The target is small ribosomal subunit protein bS6 from Fokinia.

Target sequence: MRFYKVVIGLRHDMSSHDIENTIFSVRNMMEKKDCKVMQLERWGMRDLKYKVKNGMSAYFVIFGIECDGPRVKELTHYFSVHHENIVRFMVLSTRYSFPVVEESVAA

Starting nanobody binder, numbered sequentially along the chain: QVQLQESGGGLVQAGGSLRLSCAASGNSDALKLMGWYRQAPGKEREFVAAIFDFGLTKYADSVKGRFTISRDNAKNTVYLQMNSLKPEDTAVYYCASGFGEYWGQGTQVTVSS

All structures described here, and all verdicts on whether binding rises, falls or holds, come from computation rather than measurement.

The first trial changes binder aspartate 29 to arginine in CDR1, where the aspartate only grazes target Leu92. The substitution is predicted to weaken binding and is not kept. No reliable binding pose emerges, and so faint an original contact does not explain why.

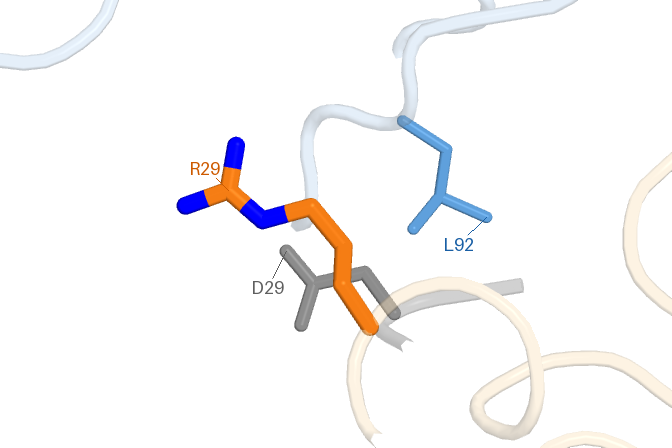
Aspartate 29 to arginine near target Leu92, with the old side chain gray, the new one orange and target residues blue. Throughout, dashed lines are the polar contacts of just the one model drawn; the text counts only contacts that most of the models share.

Trial 2 changes binder leucine 56 to tyrosine in CDR2. The leucine rests against target Trp43, Arg46, Leu48 and Phe60. This is predicted to be damaging, so leucine stays. The variant cannot be placed with confidence; a rigid ring may be too large for the space among these side chains.

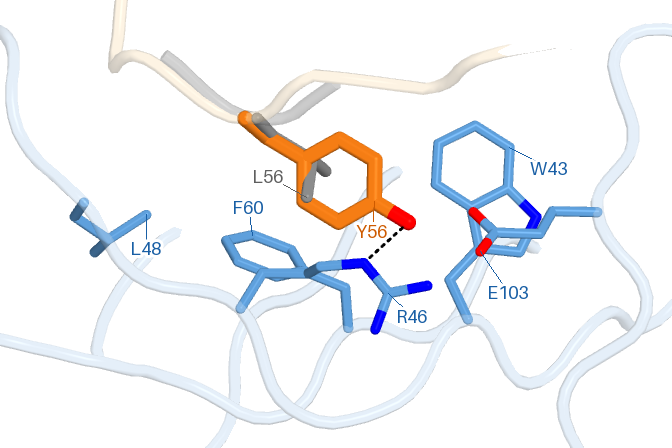
Leucine 56 to tyrosine, with target Trp43, Arg46, Leu48 and Phe60.

Also in CDR2, trial 3 changes binder phenylalanine 52 to tyrosine. The original ring lies on target Val7, Trp43 and Met90. Binding is predicted to weaken, and the starting design remains the running best. The pose becomes uncertain, perhaps because the added hydroxyl is poorly accommodated on this nonpolar patch.

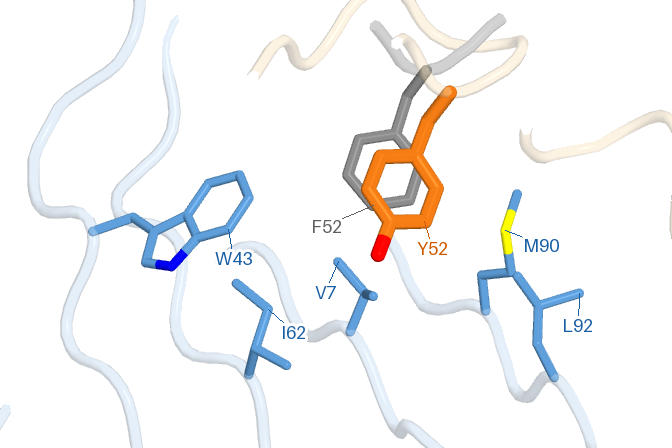
Phenylalanine 52 to tyrosine, with target Val7, Trp43, Ile62, Met90 and Leu92.

Trial 4 changes binder glycine 100 to aspartate in CDR3, where the glycine just brushes target Tyr96. The substitution is predicted to be tolerated, with no clear gain, and is not carried forward. In a shifted pose, the aspartate hydrogen-bonds to target Thr94 and the Arg95 backbone and packs against both residues and Phe98. Binder Glu101 also gains a hydrogen bond to target Ser93. The cost of stripping water from a carboxylate may offset these additions.

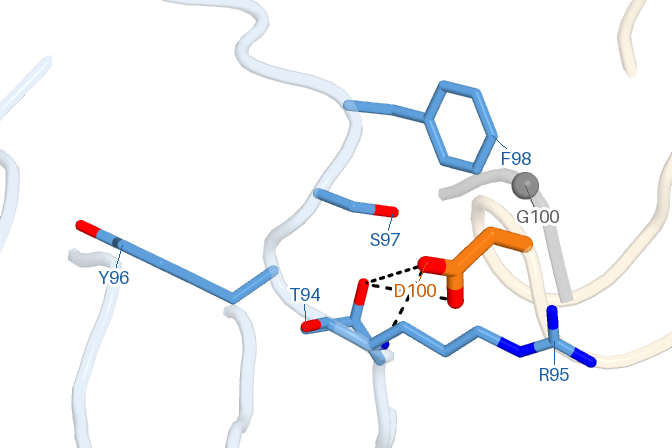
Glycine 100 to aspartate, with target Thr94, Arg95, Tyr96 and Phe98.

In trial 5, the substitution is binder glutamate 101 to aspartate. This CDR3 glutamate lies against target Arg95 and hydrogen-bonds to it through its own backbone. The change is predicted to be advantageous, and the variant becomes the running best. Asp101 keeps that bond, forms a salt bridge with target Arg95, hydrogen-bonds to Thr94 and the Arg95 backbone, and packs against Thr94 and Tyr96. With the charge unchanged, the shorter side chain probably positions the carboxylate better along this target loop.

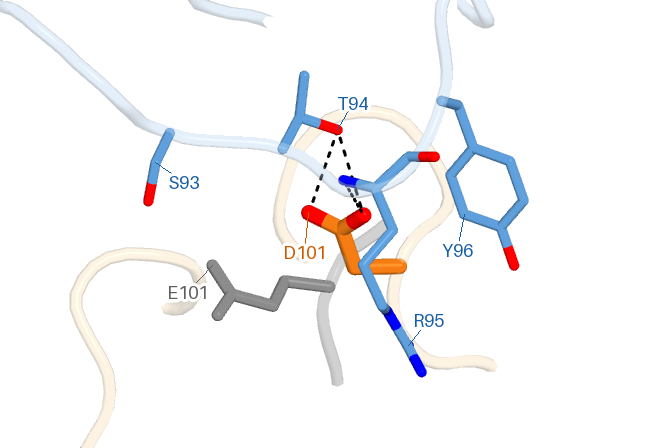
Glutamate 101 to aspartate, with target Ser93, Thr94, Arg95 and Tyr96.

Trial 6 combines binder lysine 32 to arginine with glycine 100 to methionine. The CDR1 lysine lies across target Met90 and Leu92, while the glycine scarcely reaches target Tyr96. Together they are predicted to strengthen binding greatly, and both join Asp101 in the running best. Arg32 keeps the lysine's packing, although it sits near the like charge of target Arg88, and Met100 settles against target Phe98. Binder Asp29 now packs against target Leu92, and binder Leu33 and Phe47 against target Val100. Asp101 gives up its hydrogen bond to target Thr94 and the one from its own backbone to Arg95. Broader nonpolar contact plausibly outweighs these losses, but neither substitution can be credited individually.

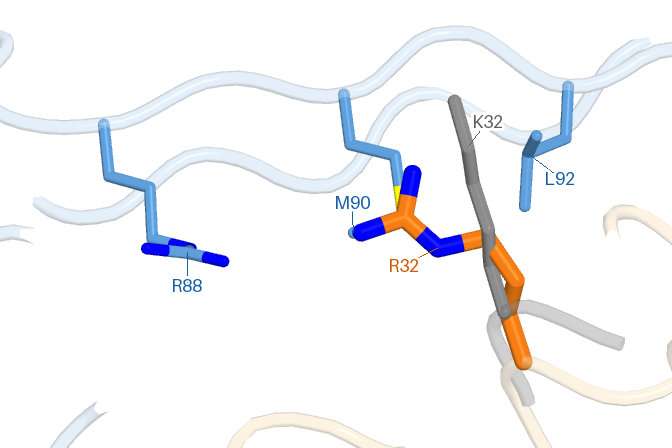
Lysine 32 to arginine, with target Arg88, Met90 and Leu92.

Trial 7 pairs binder threonine 57 to leucine with aspartate 101 to glutamate. The backbone of the CDR2 threonine hydrogen-bonds to target Arg46. The aspartate sits against target Thr94 and Arg95 and hydrogen-bonds to the backbone of Arg95 and Tyr96. The pair is predicted to be highly damaging and is dropped. Leu57 preserves its backbone bond, while Glu101 forms a salt bridge with target Arg95 but loses the Tyr96 bond. As the pose shifts, binder Asp29 leaves target Leu92, and binder Leu33 and Tyr37 lose their packing and hydrogen bond, respectively, to target Val100. The longer acid may displace the binder, consistent with trial 5, though Leu57 could contribute.

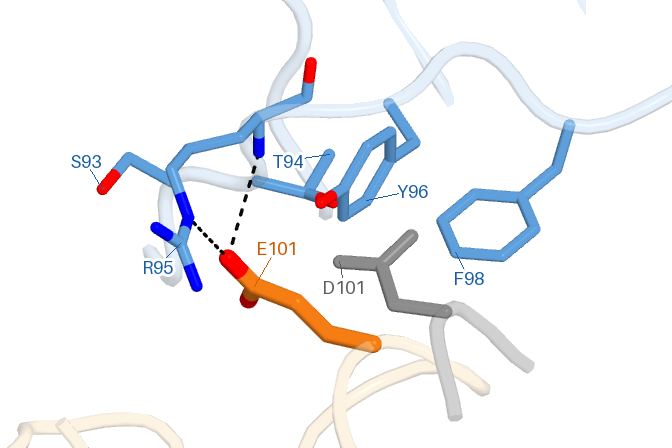
Aspartate 101 to glutamate, with target Thr94, Arg95, Tyr96 and Phe98.

Trial 8 makes two CDR2 substitutions, binder leucine 56 to aspartate and lysine 58 to glutamate. The leucine contacts target Trp43, Arg46 and Phe60; the lysine lies along target Trp43 and Val101, close to the positive charge of Arg46. A large loss of binding is predicted, and neither is kept. No dependable pose is found. Acids might seem to suit a nearby arginine, but the hydrocarbon packing of the original side chains may matter more.

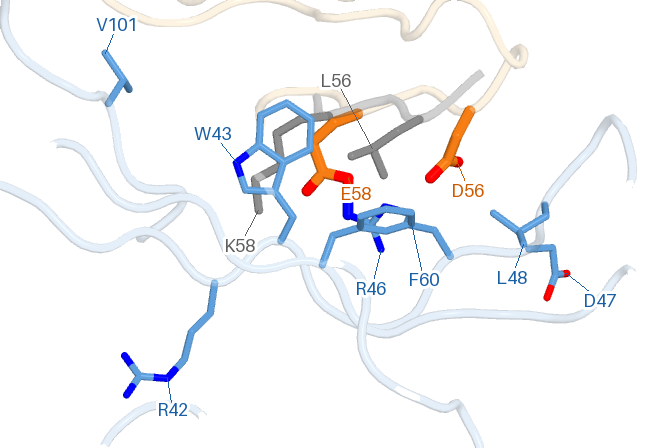
Leucine 56 to aspartate and lysine 58 to glutamate, with target Trp43, Arg46, Phe60 and Val101.

Trial 9 changes binder phenylalanine 52 to isoleucine and phenylalanine 54 to methionine. In the running best, Phe52 covers target Val7, Trp43 and Ile62, and Phe54 meets target Leu48, Phe60, Arg88 and Met90. The combination is predicted to weaken binding severely, so both rings stay. The complex cannot be modelled reliably. Since both replacements are hydrophobic, aromatic shape probably matters at one or both positions.

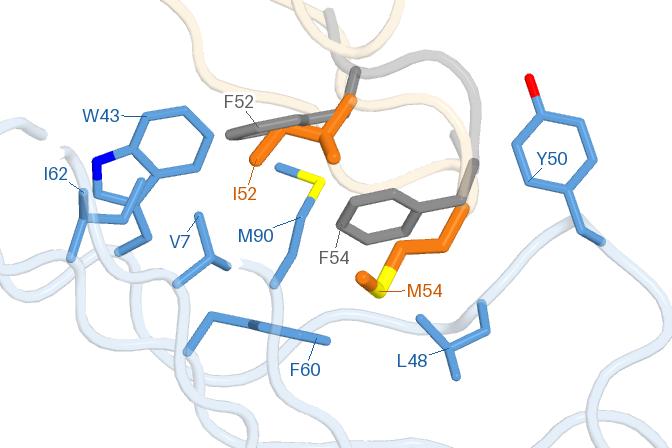
Phenylalanine 52 to isoleucine and phenylalanine 54 to methionine, with target Val7, Trp43, Leu48, Phe60, Ile62 and Met90.

In trial 10, binder lysine 58 to arginine accompanies aspartate 101 to glutamate. The lysine contacts target Trp43 and Val101, and the aspartate engages the target loop from Thr94 to Tyr96. This pairing is predicted to be very damaging and is set aside. Arg58 keeps the lysine's packing, reaches target Glu102 and forms a salt bridge with Glu41, but binder Glu101 only skims target Ser93. The pose moves, and binder Asp29, Leu33 and Tyr37 lose the same contacts as in trial 7. The new salt bridge apparently cannot repay the loss of the CDR3 hydrogen bonds.

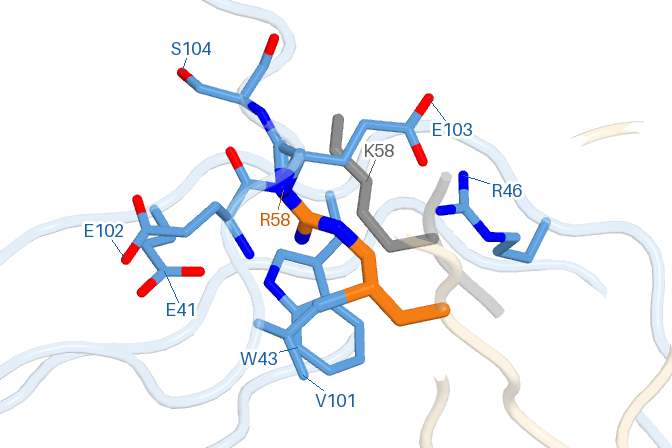
Lysine 58 to arginine, with target Glu41, Trp43, Arg46, Val101 and Glu102.

Trial 11 changes binder phenylalanine 99 to tyrosine in CDR3, where the ring nestles among target Lys5, Leu92, Thr94 and Val100. Predicted binding weakens sharply, and the running best is unchanged. Tyrosine retains only Lys5 and Thr94. Binder Asp29, Phe47 and Tyr102 also part from target Leu92, Val100 and Arg95, respectively. The site seems to fit phenylalanine closely, leaving little allowance for a hydroxyl.

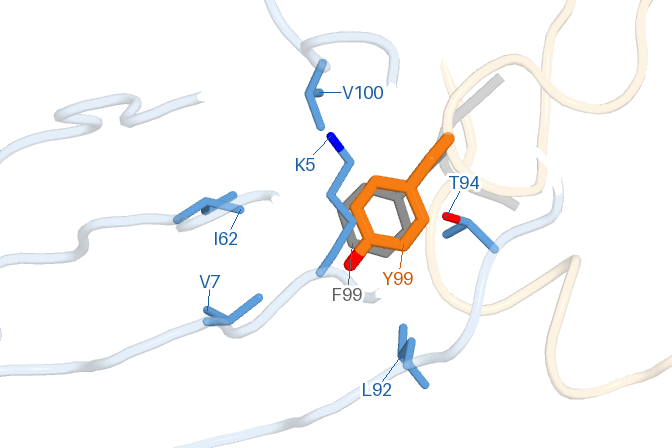
Phenylalanine 99 to tyrosine, with target Lys5, Leu92, Thr94 and Val100.

Trial 12 combines binder glycine 98 to serine with aspartate 101 to asparagine. The CDR3 glycine lightly touches target Thr94, and the aspartate bonds to the backbone of target Arg95 and Tyr96. The two are predicted to be strongly damaging and are discarded. Ser98 grazes target Ser93, while Asn101 rests on target Arg95 without either hydrogen bond. Binder Asp29 and Tyr102 lose their packing as well. A carboxylate may accept bonds from the target backbone better than a neutral amide does, although the serine could share responsibility.

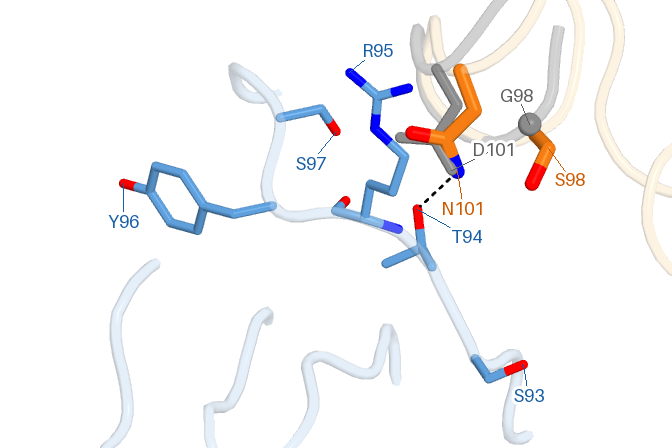
Glycine 98 to serine and aspartate 101 to asparagine, with target Ser93, Thr94, Arg95 and Tyr96.

Trial 13 changes binder aspartate 101 to tyrosine, replacing the side chain that lies against target Thr94 and Arg95 and bonds to the adjoining backbone. The prediction is much weaker binding, so aspartate is retained. Tyrosine hydrogen-bonds to target Arg95 and packs against Arg95 and Tyr96, but the bonds to the target backbone disappear. The pose shifts, and binder Asp29 and Tyr102 again lose their packing. A bulky neutral ring probably cannot reproduce the close fit of a short acid.

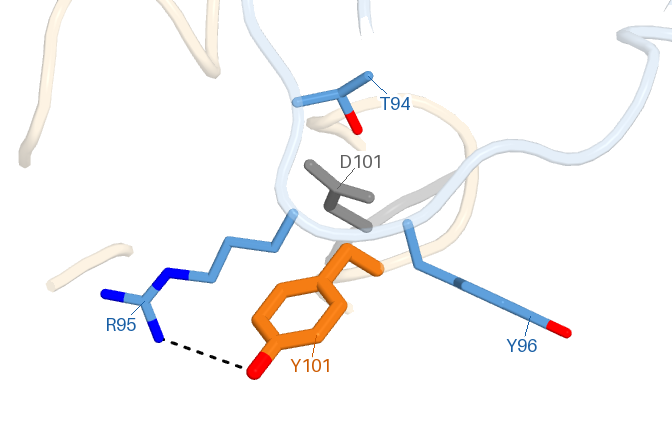
Aspartate 101 to tyrosine, with target Thr94, Arg95 and Tyr96.

Trial 14 applies binder leucine 56 to tyrosine to the present running best, whose leucine contacts target Trp43, Arg46 and Phe60. Here the substitution is predicted to be severely damaging, and it is not adopted. As in trial 2, no trustworthy pose results, suggesting that the preference for a compact nonpolar side chain persists despite the changes in the other loops.

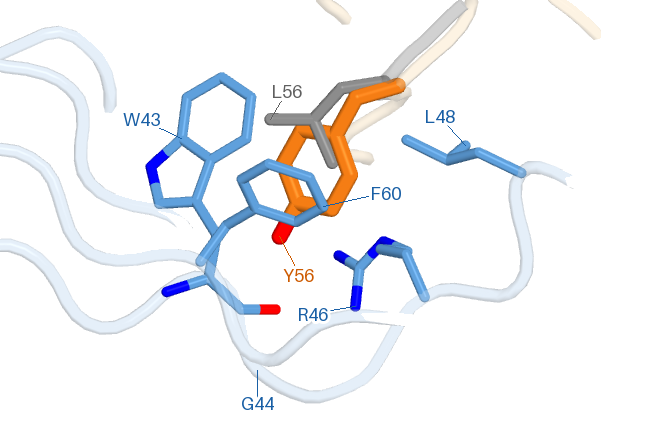
Leucine 56 to tyrosine, with the variant laid onto the earlier design's pose beside target Trp43, Arg46, Leu48 and Phe60.

Trial 15 couples binder lysine 58 to arginine with methionine 100 to glycine. The lysine touches target Trp43 and Val101, and the methionine lies on target Phe98. Binding is predicted to weaken substantially, and both are rejected. Arg58 keeps only Trp43, and Gly100 makes no steady contact. Binder Asp101 regains its hydrogen bond to target Thr94 but stops packing against Arg95, while binder Leu33 and Phe99 lose target Val100 and Thr94, respectively. This fits a role for Met100 in seating CDR3, but the accompanying arginine prevents a clean attribution.

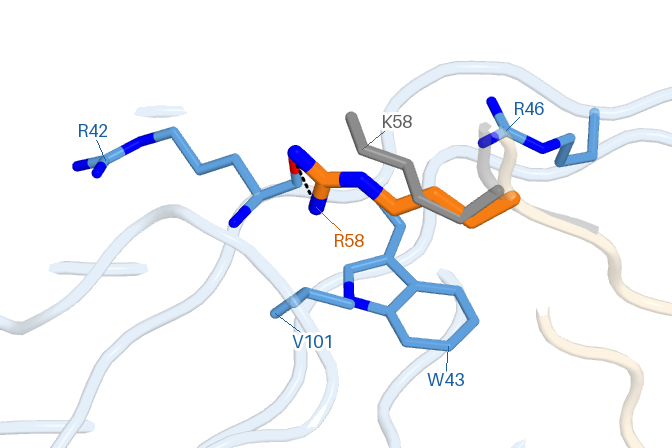
Lysine 58 to arginine, with target Arg42, Trp43, Arg46 and Val101.

Trial 16 changes binder glycine 98 to threonine, at a position that makes only glancing contact with target Thr94. This is predicted to be highly damaging, and glycine stays. Threonine brushes target Ser93 and Thr94, and binder Asp29 slips off target Leu92. These small differences do not account for so large an effect. The loop may need glycine's small size or backbone freedom, which would also fit trial 12.

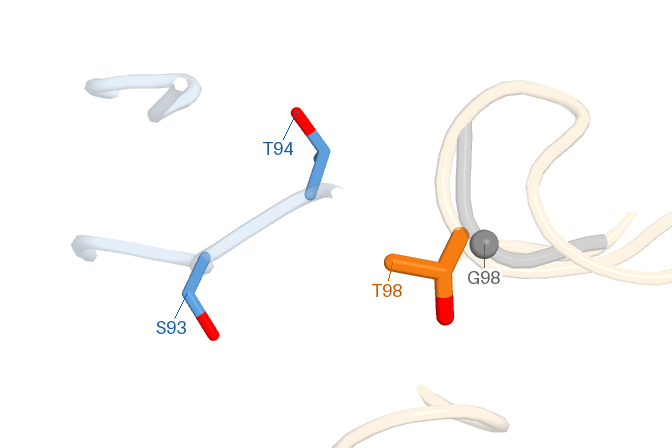
Glycine 98 to threonine, with target Ser93 and Thr94.

Trial 17 changes binder arginine 32 to tyrosine and phenylalanine 54 to glutamate. The arginine lies over target Met90 and Leu92, near Arg88, and the phenylalanine contacts target Leu48, Phe60, Arg88 and Met90. The pair is predicted to weaken binding greatly and is not retained. The variant has no well-defined pose. Although the charges look more favorable for target Arg88, exchanging a ring for an acid on a mostly nonpolar surface is probably costly; the tyrosine's share is unknown.

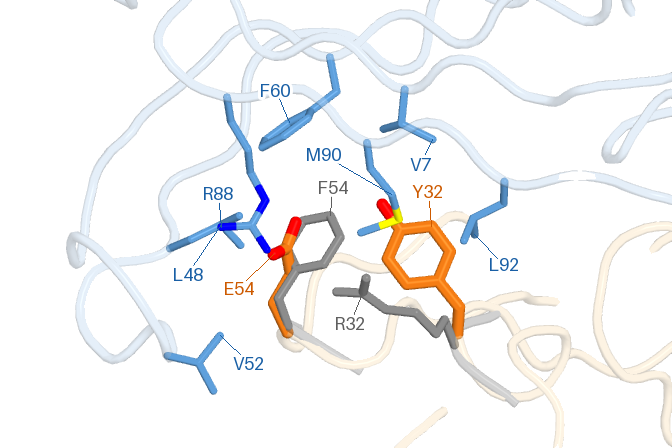
Arginine 32 to tyrosine and phenylalanine 54 to glutamate, with the variant laid onto the earlier design's pose beside target Leu48, Phe60, Arg88, Met90 and Leu92.

In trial 18, the substitution is binder phenylalanine 99 to glutamate, at the site formed by target Lys5, Leu92, Thr94 and Val100. It is predicted to be very damaging, leaving the running best in place. In a shifted pose, glutamate touches only Thr94 and forms no salt bridge with Lys5. Binder Leu33 picks up target Leu92, but binder Asp29, Phe47 and Asp101 each lose a packing contact. A charged side chain seems a poor replacement for the ring's nonpolar surface.

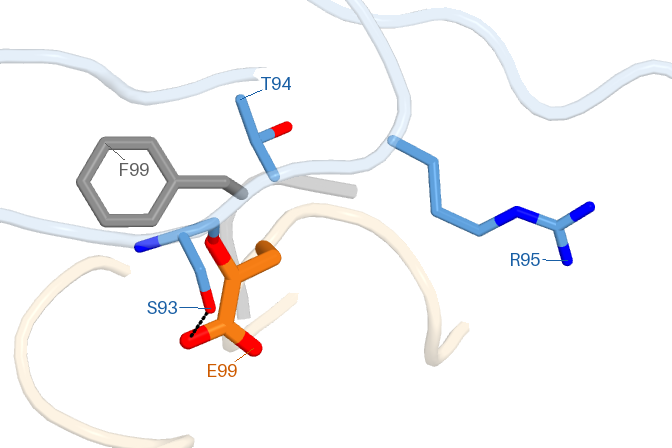
Phenylalanine 99 to glutamate, with the old binder laid onto the new pose beside target Ser93, Thr94 and Arg95.

Trial 19 changes binder phenylalanine 99 to leucine, again replacing the ring that contacts target Lys5, Leu92, Thr94 and Val100. A steep drop in binding is predicted, and phenylalanine is kept. Leucine meets target Lys5, Thr94 and Phe98 but misses Leu92 and Val100. The pose shifts, bringing binder Leu33 and Phe52 onto target Leu92 and binder Lys58 into a salt bridge with target Glu41, while binder Asp29, Leu33 and Tyr37 lose the same contacts as in trial 7. All three replacements at position 99 lose Leu92 and Val100, suggesting that spanning them takes both the shape and the nonpolar character of phenylalanine.

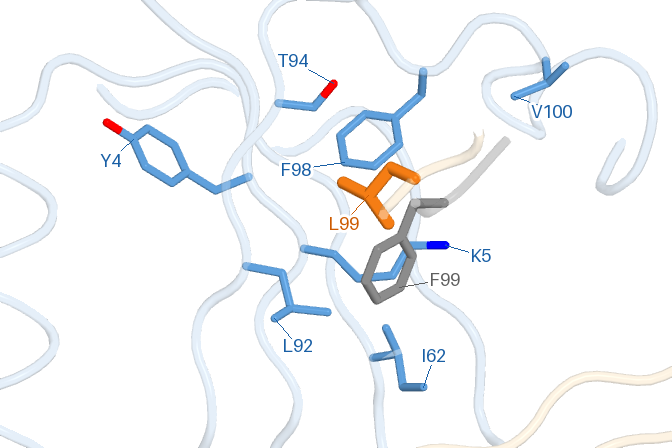
Phenylalanine 99 to leucine, with target Lys5, Leu92, Thr94, Phe98 and Val100.

The best design overall comes from trial 6 and carries lysine 32 to arginine, glycine 100 to methionine and glutamate 101 to aspartate. It has a confidently modelled interface and is predicted to bind much more strongly than the starting nanobody.

Final sequence: QVQLQESGGGLVQAGGSLRLSCAASGNSDALRLMGWYRQAPGKEREFVAAIFDFGLTKYADSVKGRFTISRDNAKNTVYLQMNSLKPEDTAVYYCASGFMDYWGQGTQVTVSS

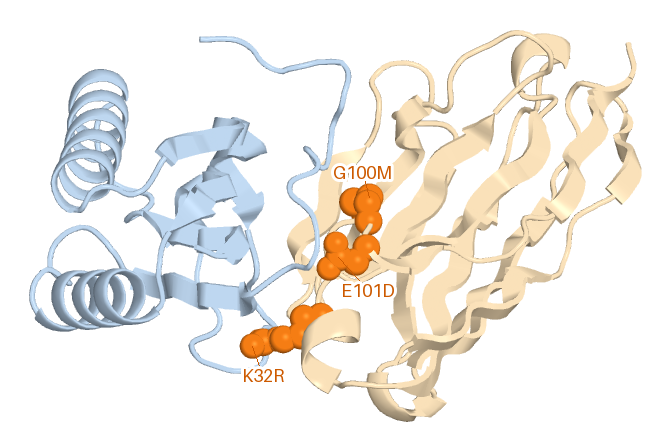
The whole final complex, with the target pale blue, the binder pale orange and side chains that differ from the start shown as orange spheres.

Against this target, the predictions favor closely fitted nonpolar side chains over the strands and neighboring loops. Binder Phe52, Phe54 and Leu56 cover the surface around target Val7, Trp43, Phe60 and Met90, with Lys58 lying along Trp43. Binder Phe99 spans target Leu92 and Val100, and binder Leu33, Tyr37 and Phe47 also engage Val100.

Along the target loop from Thr94 to Phe98, the predictions favor a short acid at binder position 101 that hydrogen-bonds to the backbone, with glycine retained at binder position 98. Binder Met100, against target Phe98, and Arg32, over target Met90 and Leu92, are favored as a pair.

The predictions disfavor tyrosine at binder positions 52, 56, 99 and 101, arginine at 29, and leucine or glutamate at 99. Every variant that puts an acid in place of a nonpolar contact residue fares poorly, even beside a positive target residue. New salt bridges or hydrogen bonds bring no predicted benefit here when they come at the expense of the packing around target Leu92 and Val100.